Interviewer: The target is Transposase-like protein, from Arcicella, and the binder is a small designed protein.
Target sequence: MQIQLHKILDVGMCYNILRSIRWNLGVQCTKCQSESVIKNGKDSTNPHVQRYHCQSCHSYFDDLSDTIFSGSHQPLHHWITVLYLMNLNASTLQITQELEISEDTVRRMCNAIREGIVKKNLILSFAETLNLTNAISSLDTKDNQKTSKKRAENPVEDV
Starting binder sequence: MEEIKKEIKEAKKPVEEQIEKIKKMIEIIKETPDPDDDSIYLLLKILLNILVEISKLFKELLKQ

Co-folded model of the target and the binder:
């Protein structure tokens, strides 16, 4: 039985969690890393997003600046749900049906997540837990195959 | 009550598996030299936080 994460997540709670994680040591300017930052109201379109003004370099930024969420029309709880379902080997179609958003949008979100996974060398860990393929970097299809050992080089988690 | 506890145990198991998977991914990211505004790192930590709270809830329900 799968938990329908997007139906139980509070939208505001997701942004509160992001803020507590991202700024756990205090807010820092995304351009100059100065801690001399003041709040600058809430985003006009999304009141869950806090805006900031850097007093050192005079830039403006918010909770989402320099993240893949900044350029997206999708709310944060959708991004969290997409990652969750990908970790459960859900297909693009299954994710589309669950979130009831366009397949093109889901595909773009999955591709953005895959690119981040590849960039951070998480492919091995992701592939072994899926008990399947190397498809994370190029394919997003459901697999029933047992291939966890074929691509492994025994990096940090095996040593 | 035993039927409810059985369903909770079945739901808890995949949540705990996801938690361990995500912890491993986070440990790998911490070893990379790219500590800034990593969107995947943020997503993984947010999801971990949520799943840990869900797991705690399941644990409390099973104590009864």
């Amino acid at each position: 039985m799968q938990i329908q994460l997007h139906k139980i997540l509070d939208v505001g709670m997701c942004y509160n969690i992001l803020r507590s994680i991202r700024w756990n040591l205090g807010v820092q300017c995304t351009k100059c890393q100065s801690e001399s930052v003041i709040k600058n109201g809430k985003d006009s379109t999304n009141p869950h997003v806090q805006r900031y003004h850097c007093q050192s370099c005079h830039s403006y930024f918010d909770d989402l600046s320099d993240t893949i969420f900044s350029g997206s029309h999708q709310p944060l709880h959708h991004w969290i749900t997409v990652l969750y379902l990908m970790n459960l080997n859900a297909s693009t179609l299954q994710i589309t049906q669950e979130l009831e958003i366009s397949e093109d949008t889901v595909r773009r979100m999955c591709n953005a997540i895959r690119e981040g996974i590849v960039k951070k060398n998480l492919i091995l860990s992701f592939a072994e837990t899926l008990n399947l393929t190397n498809a994370i970097s190029s394919l997003d299809t459901k697999d029933n195959q047992k291939t966890s050992k074929k691509r492994a080089e025994n990096p940090v988690e095996d040593v | 009550m035993e039927e409810i506890k059985k369903e909770i145990k079945e739901a808890k198991k995949p949540v705990e598996e996801q938690i361990e998977k995500i912890k491993k991914m986070i440990e790998i990211i911490k070893e990379t030299p790219d500590p800034d505004d990593d969107s995947i790192y943020l997503l993984l930590k947010i999801l971990l936080n949520i799943l840990v709270e869900i797991s705690k809830l399941f644990k409390e329900l099973l104590k009864q």
All structures and binding effects discussed here are computed; they are plausible, but nobody has measured them. The first mutation is L47V. What does the old residue do?

Designer: Leu47 is in the binder's second helix, against Ile80, Leu83 and Tyr84 of the target. The mutant is predicted to bind more weakly, so Leu47 stays. Val47 still meets Ile80 and Leu83 but no longer reaches Tyr84, probably because it is shorter.

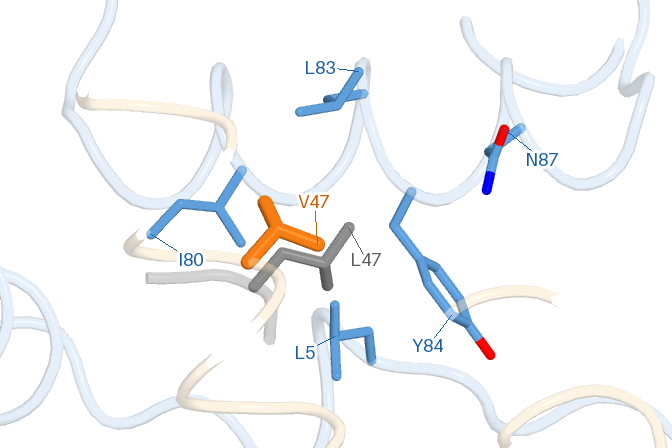
L47V, with the old side chain in gray, the new one in orange and target residues including Ile80, Leu83 and Tyr84 in blue. These views use one predicted model apiece and draw its polar contacts as dashes; the text counts only contacts that most of the models share.

Interviewer: Next is Q18E, in the first helix.

Designer: Gln18 lies against the target's Tyr84, Asn87 and Leu88, and hydrogen-bonds to Asn87. Predicted affinity decreases with glutamate, and the mutation is dropped. Glu18 keeps the hydrogen bond but loses Tyr84. It also brings a negative charge with no positive partner in contact, which may be part of the cost.

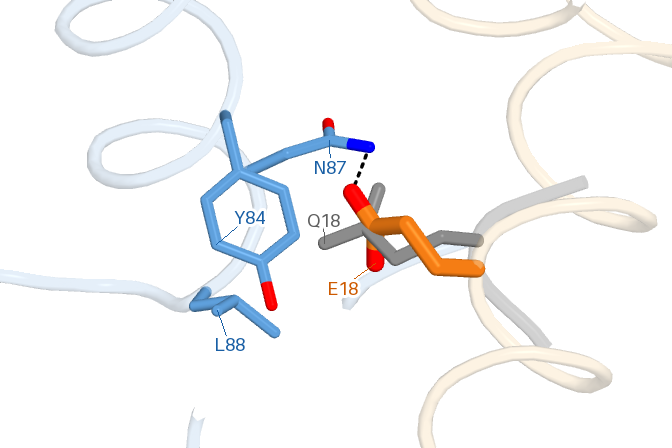
Q18E beside target residues Tyr84, Asn87 and Leu88.

Interviewer: Now a double mutant, Q18Y with L43F.

Designer: Gln18 has the contacts just described. Leu43, in the second helix, is buried against the target's Phe69, Trp79, Ile80 and Ile113. The pair is predicted to be strongly deleterious, and neither mutation is kept. The model gives no trustworthy placement for this mutant, so its new contacts can't be read. Two larger aromatic side chains may be hard to fit, but the pair doesn't show which one does the harm.

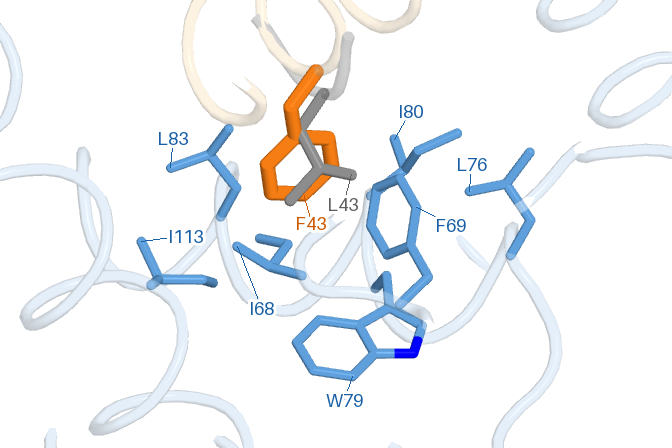
L43F among target residues Phe69, Trp79, Ile80 and Ile113.

Interviewer: M25Q, back in the first helix?

Designer: Met25 rests on the target's Leu122, Ser125 and Phe126. The mutant is expected to be a weaker binder, so Met25 remains. Gln25 makes only marginal contact with Asn87 and Ile117, and Gln18 loses its hydrogen bond to Asn87. A likely reason is that a polar side chain replaces a greasy one without finding a polar partner.

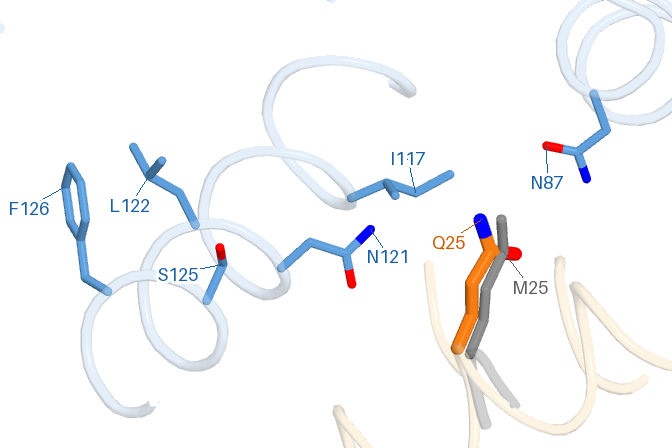
M25Q near target residues Asn87, Ile117, Leu122 and Phe126.

Interviewer: Another pair: Q18V and L47W.

Designer: Gln18 touches Tyr84, Asn87 and Leu88; Leu47 touches Ile80, Leu83 and Tyr84. Predicted affinity decreases sharply, and the best design so far is unchanged. Val18 has no lasting contact with the target, while Trp47 keeps all of Leu47's contacts and adds Asn87. The lost contacts at 18 may matter, as may the bulk at 47, but the two can't be separated here.

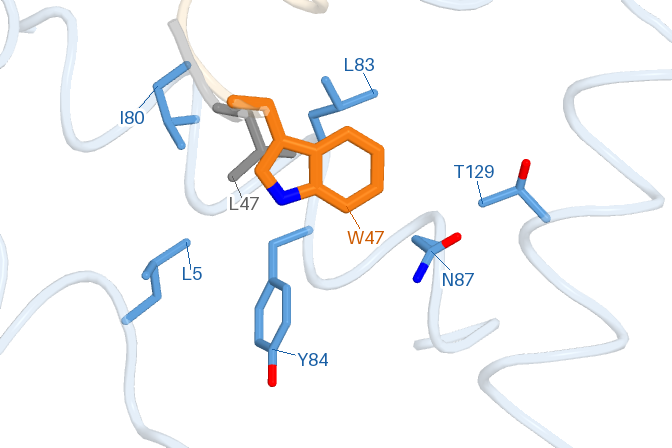
L47W with target residues Ile80, Leu83, Tyr84 and Asn87.

Interviewer: K21Q, also in the first helix?

Designer: Lys21 leans on the target's Thr129 and nothing else. The mutation is predicted to be neutral, and it isn't carried forward. Gln21 rests on the same threonine, so losing the positive charge seems to matter little here.

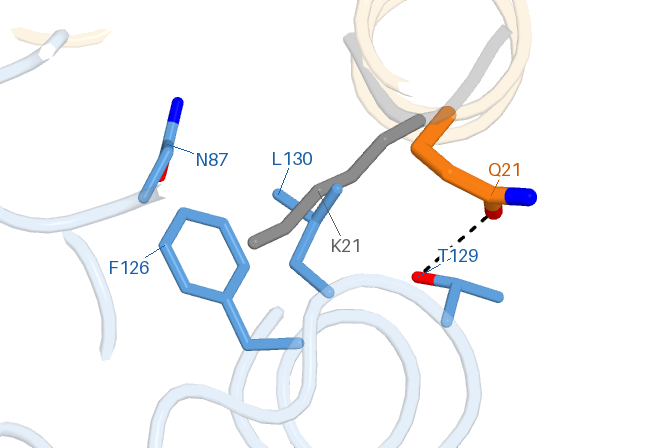
K21Q near target residues Asn87 and Thr129.

Interviewer: Then P14V together with D36K, one in the first helix and one in the loop between the helices.

Designer: In the best design so far, neither Pro14 nor Asp36 has a steady contact with the target. The double mutant is predicted to bind more tightly, and both mutations are carried forward. Val14 grazes Leu88, and Lys36 lies loosely near Ile21, Arg22 and Gln28. Next door, the binder's Asp37 now forms a salt bridge with Arg22. That new pairing of opposite charges may help, though the gain can't be assigned to either mutation.

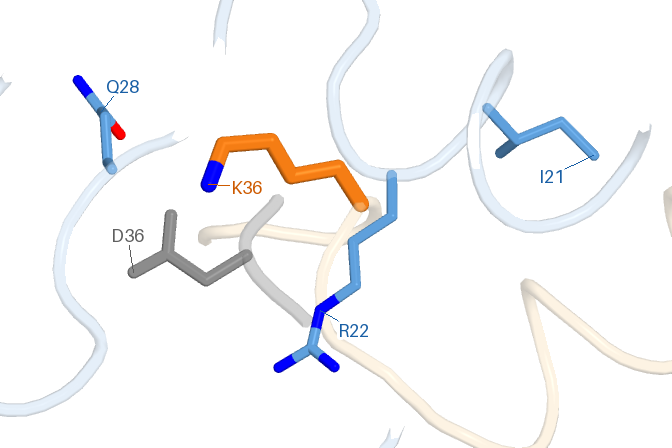
D36K near target residues Ile21, Arg22 and Gln28, with the old binder laid onto the new pose.

Interviewer: On that new background, I28E?

Designer: Ile28, in the first helix, now sits against the target's Ser125. Swapping it for glutamate is predicted to be tolerated, with no real change, and Ile28 is kept. Glu28 touches Leu122 instead. One small contact replaces another, which may be why a charge does no visible harm.

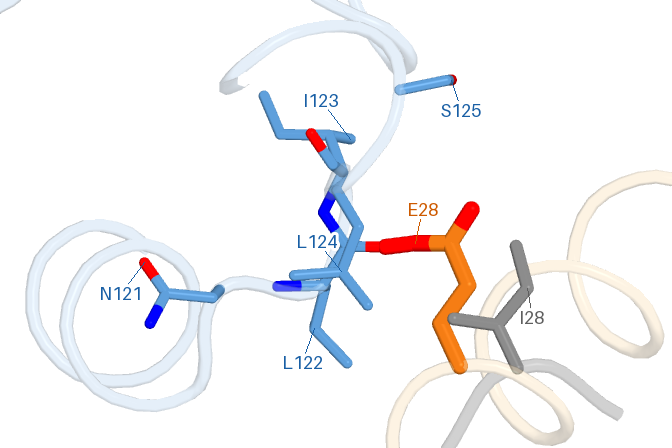
I28E near target residues Leu122 and Ser125.

Interviewer: N49V, in the second helix?

Designer: Asn49 touches the target's Ile17. The mutant is predicted to bind about as well as before, so Asn49 stays. Val49 meets the same isoleucine. A greasier side chain might be expected to help there, but the prediction shows no benefit, and the contacts don't say why.

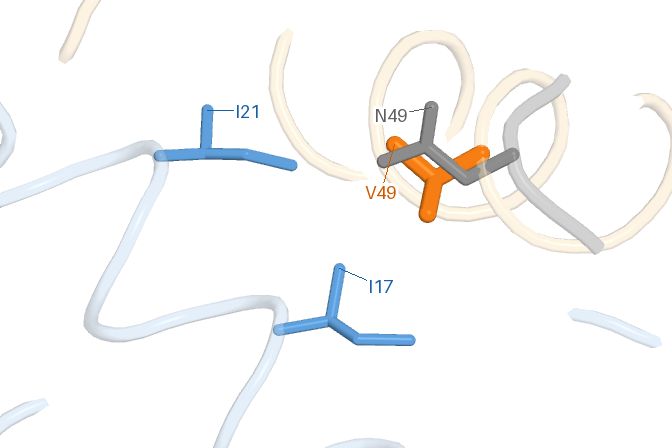
N49V against target residues Ile17 and Ile21.

Interviewer: L42K, in the same helix?

Designer: Leu42 packs against the target's Leu18, Ile21 and Arg22. Lysine is predicted to be severely damaging, and it is rejected. Lys42 loses Ile21 and puts its positive charge close to that of Arg22, while the salt bridge between Asp37 and Arg22 disappears. Repulsion between like charges is a plausible reason.

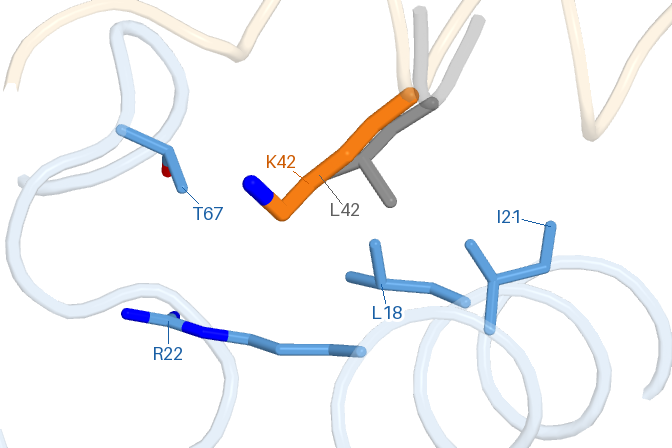
L42K near target residues Leu18, Ile21 and Arg22.

Interviewer: Another pair in the first helix: I22K and M25A.

Designer: Ile22 only grazes the target's Asn87, while Met25 now packs on Phe126 and Thr129. The double mutant is expected to be a weaker binder, and neither mutation is kept. Lys22 gains a hydrogen bond to Asn87 and touches Leu130; Ala25 reaches Phe126 and Leu130 but not Thr129. Alanine's small size may leave the contact thinner, though the pair doesn't isolate that effect.

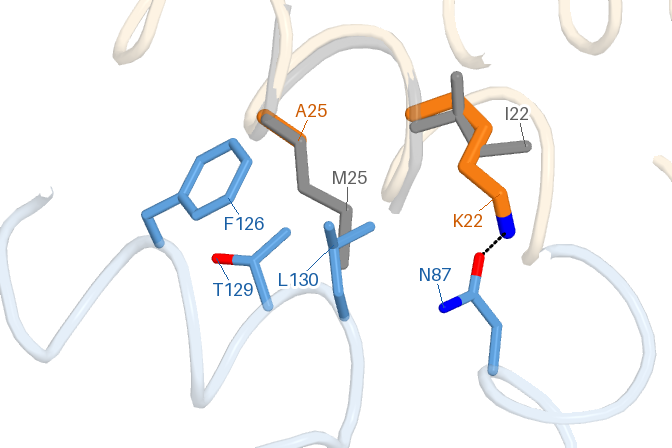
I22K and M25A near target residues Asn87, Phe126, Thr129 and Leu130.

Interviewer: Position 18 again, this time Q18W.

Designer: In the best design so far, Gln18 touches only Leu88. Predicted affinity decreases with tryptophan, and Gln18 is retained. Yet Trp18 touches Tyr84, Asn87 and Leu88, more of the target than before. The contacts therefore don't explain the loss; the side chain may simply be too bulky for the spot.

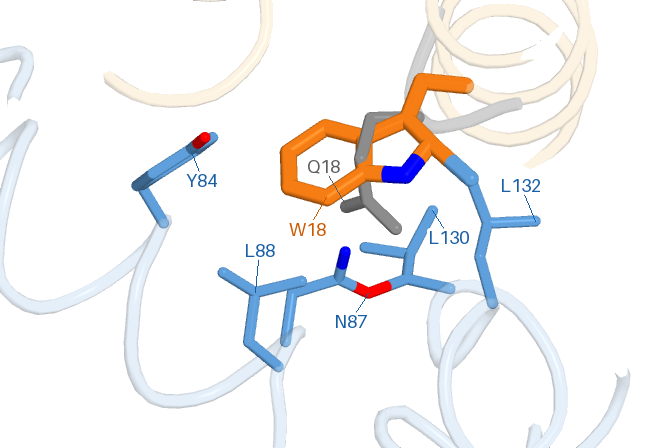
Q18W with target residues Tyr84, Asn87 and Leu88.

Interviewer: And K21Y?

Designer: Lys21 now hydrogen-bonds to the backbone of the target's Asn87 and rests on Thr129. The mutation is predicted to be neutral and is set aside. Tyr21 loses both of those interactions but lies against Asn87. Its larger surface may offset what is lost.

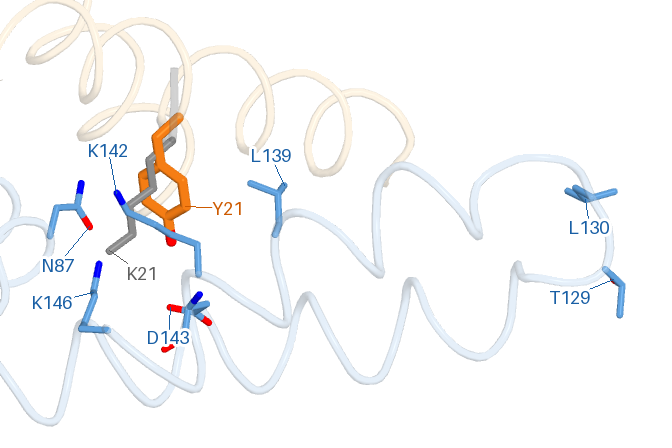
K21Y near target residues Asn87 and Thr129.

Interviewer: E7S, near the start of the first helix?

Designer: Glu7 just brushes the target's Met1. Binding is predicted to stay about the same, and the best design so far keeps Glu7. Ser7 brushes Met1 in the same way. A residue with so little contact probably has little to lose.

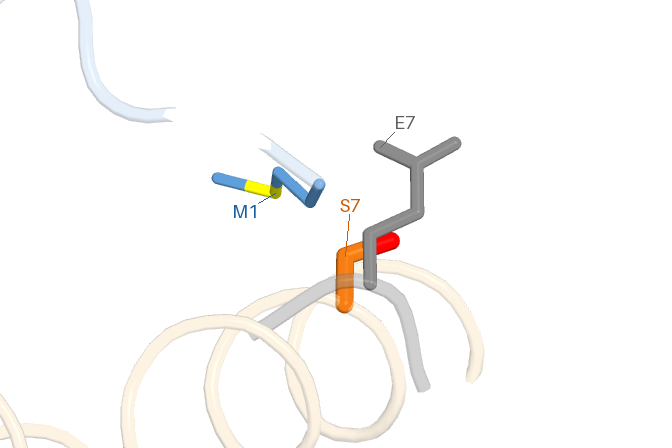
E7S beside target residue Met1.

Interviewer: Next, V15F with L42N.

Designer: Val15, in the first helix, barely meets the target's Ile3, while Leu42 packs on Leu18, Ile21 and Arg22. The pair is predicted to be highly damaging, and both mutations are discarded. Phe15 makes fuller contact with Ile3 and Tyr84, but Asn42 keeps only Leu18, and the salt bridge between Asp37 and Arg22 is gone. Replacing a greasy residue with a polar one at 42 is a likely contributor, in line with L42K, but V15F hasn't been tested alone.

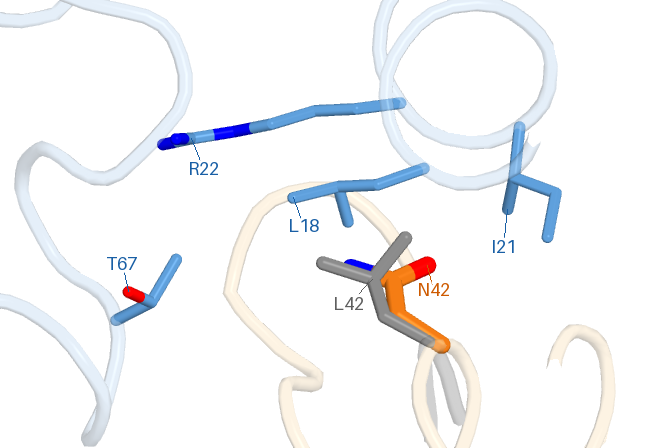
L42N near target residues Leu18, Ile21 and Arg22.

Interviewer: A11M, in the first helix?

Designer: Ala11 touches the target's Met1. Methionine there is predicted to make no real difference, and Ala11 stays. Met11 touches Met1 and nothing more, so the extra length seems to find no new partner.

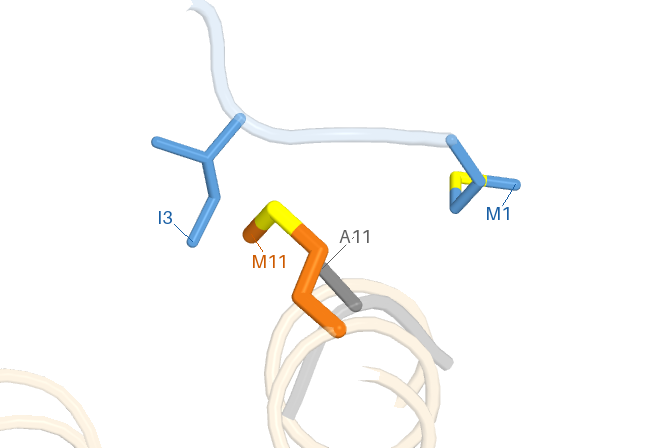
A11M near target residues Met1 and Ile3.

Interviewer: I46V, in the second helix?

Designer: Ile46 is packed against the target's Ile17, Leu18 and Ile80. The mutation is predicted to be tolerated, neither better nor worse, and isn't adopted. Val46 keeps all three contacts. The two side chains are both branched and greasy and differ little in size, which probably explains the result.

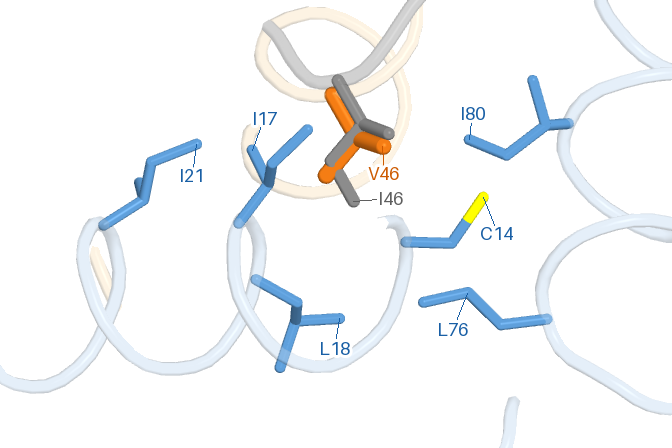
I46V among target residues Ile17, Leu18 and Ile80.

Interviewer: M25Q comes up again, now on the background with Val14 and Lys36.

Designer: Here Met25 packs on the target's Phe126 and Thr129. This time the mutation is predicted to be advantageous, and Gln25 joins the best design so far. It hydrogen-bonds to both Asn87 and Thr129 while still resting on Phe126. On the starting background the same glutamine made no such bonds, so the likely difference is that its polar group now has partners.

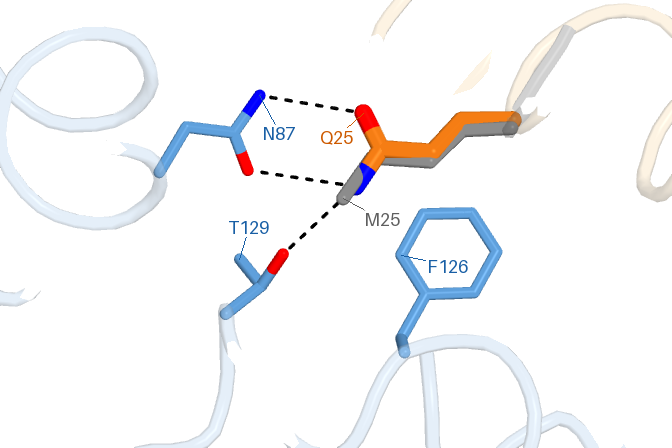
M25Q with target residues Asn87, Phe126 and Thr129.

Interviewer: And K45E, in the second helix?

Designer: Lys45 rests on the target's Ile21. Reversing its charge is predicted to be neutral, and Lys45 is kept. Glu45 rests on the same isoleucine. Neither side chain has a charged partner on the target, which may be why the swap matters so little.

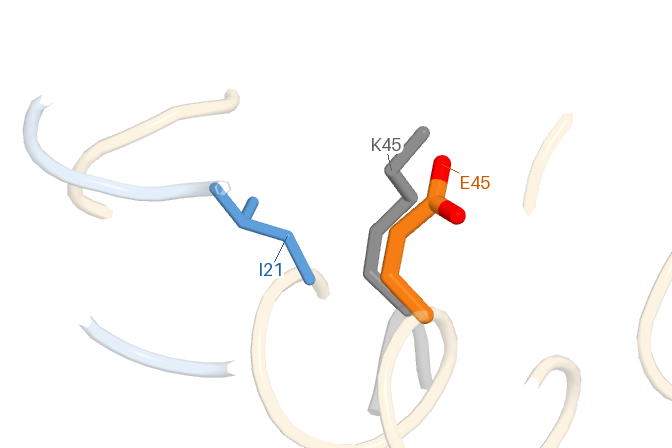
K45E beside target residue Ile21.

Interviewer: Which design comes out best overall, and how does it differ from the start?

Designer: It carries three mutations, P14V, D36K and M25Q, and is predicted to bind far more tightly than the starting design.
Final binder sequence: MEEIKKEIKEAKKVVEEQIEKIKKQIEIIKETPDPKDDSIYLLLKILLNILVEISKLFKELLKQ

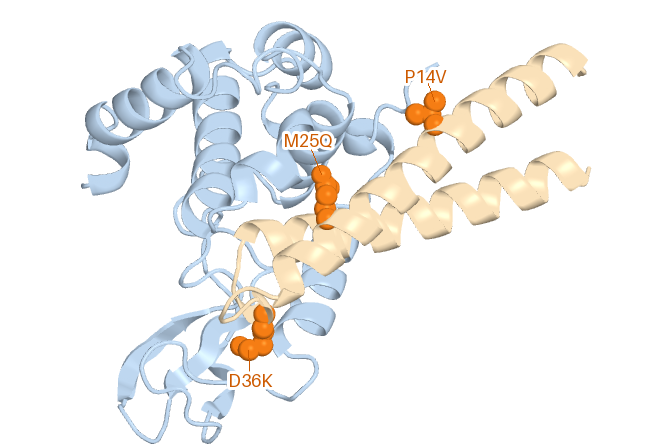
The whole final complex, with the target in pale blue, the binder in pale orange and the changed side chains P14V, D36K and M25Q as orange spheres.

Interviewer: So what does this target want from a binder?

Designer: The predictions favor a greasy core on the second helix. Leu43, Ile46, Leu47 and Ile50 meet a target surface that includes Ile17, Leu18, Trp79, Ile80 and Leu83. At 47, leucine looks better than the shorter valine; tryptophan there, and phenylalanine at 43, fared badly only in pairs, so the blame is uncertain. At 46, valine serves as well as isoleucine.

Position 42 also wants a greasy side chain. Lysine beside Arg22 is predicted to be very costly, and asparagine did badly too, though alongside V15F. That warning is about the position, not every positive charge nearby: Lys36 also lies by Arg22 in the best design. In the loop, aspartates suit the target's positive residues, with Asp37 facing Arg22 and Asp38 facing Lys120.

On the first helix, the predictions favor glutamine at 18 over glutamate or tryptophan; tyrosine and valine were tried only in pairs. Position 25 depends on its surroundings: glutamine pays off when it can bond to Asn87 and Thr129 while touching Phe126, and not otherwise.

Positions 7, 11, 21, 28, 45 and 49 look forgiving in the changes tried, so they offer freedom more than affinity. The things to avoid are polar or charged residues in the greasy core, and extra bulk added just to gain contacts: Trp18 touches more of the target, yet is predicted to bind more weakly.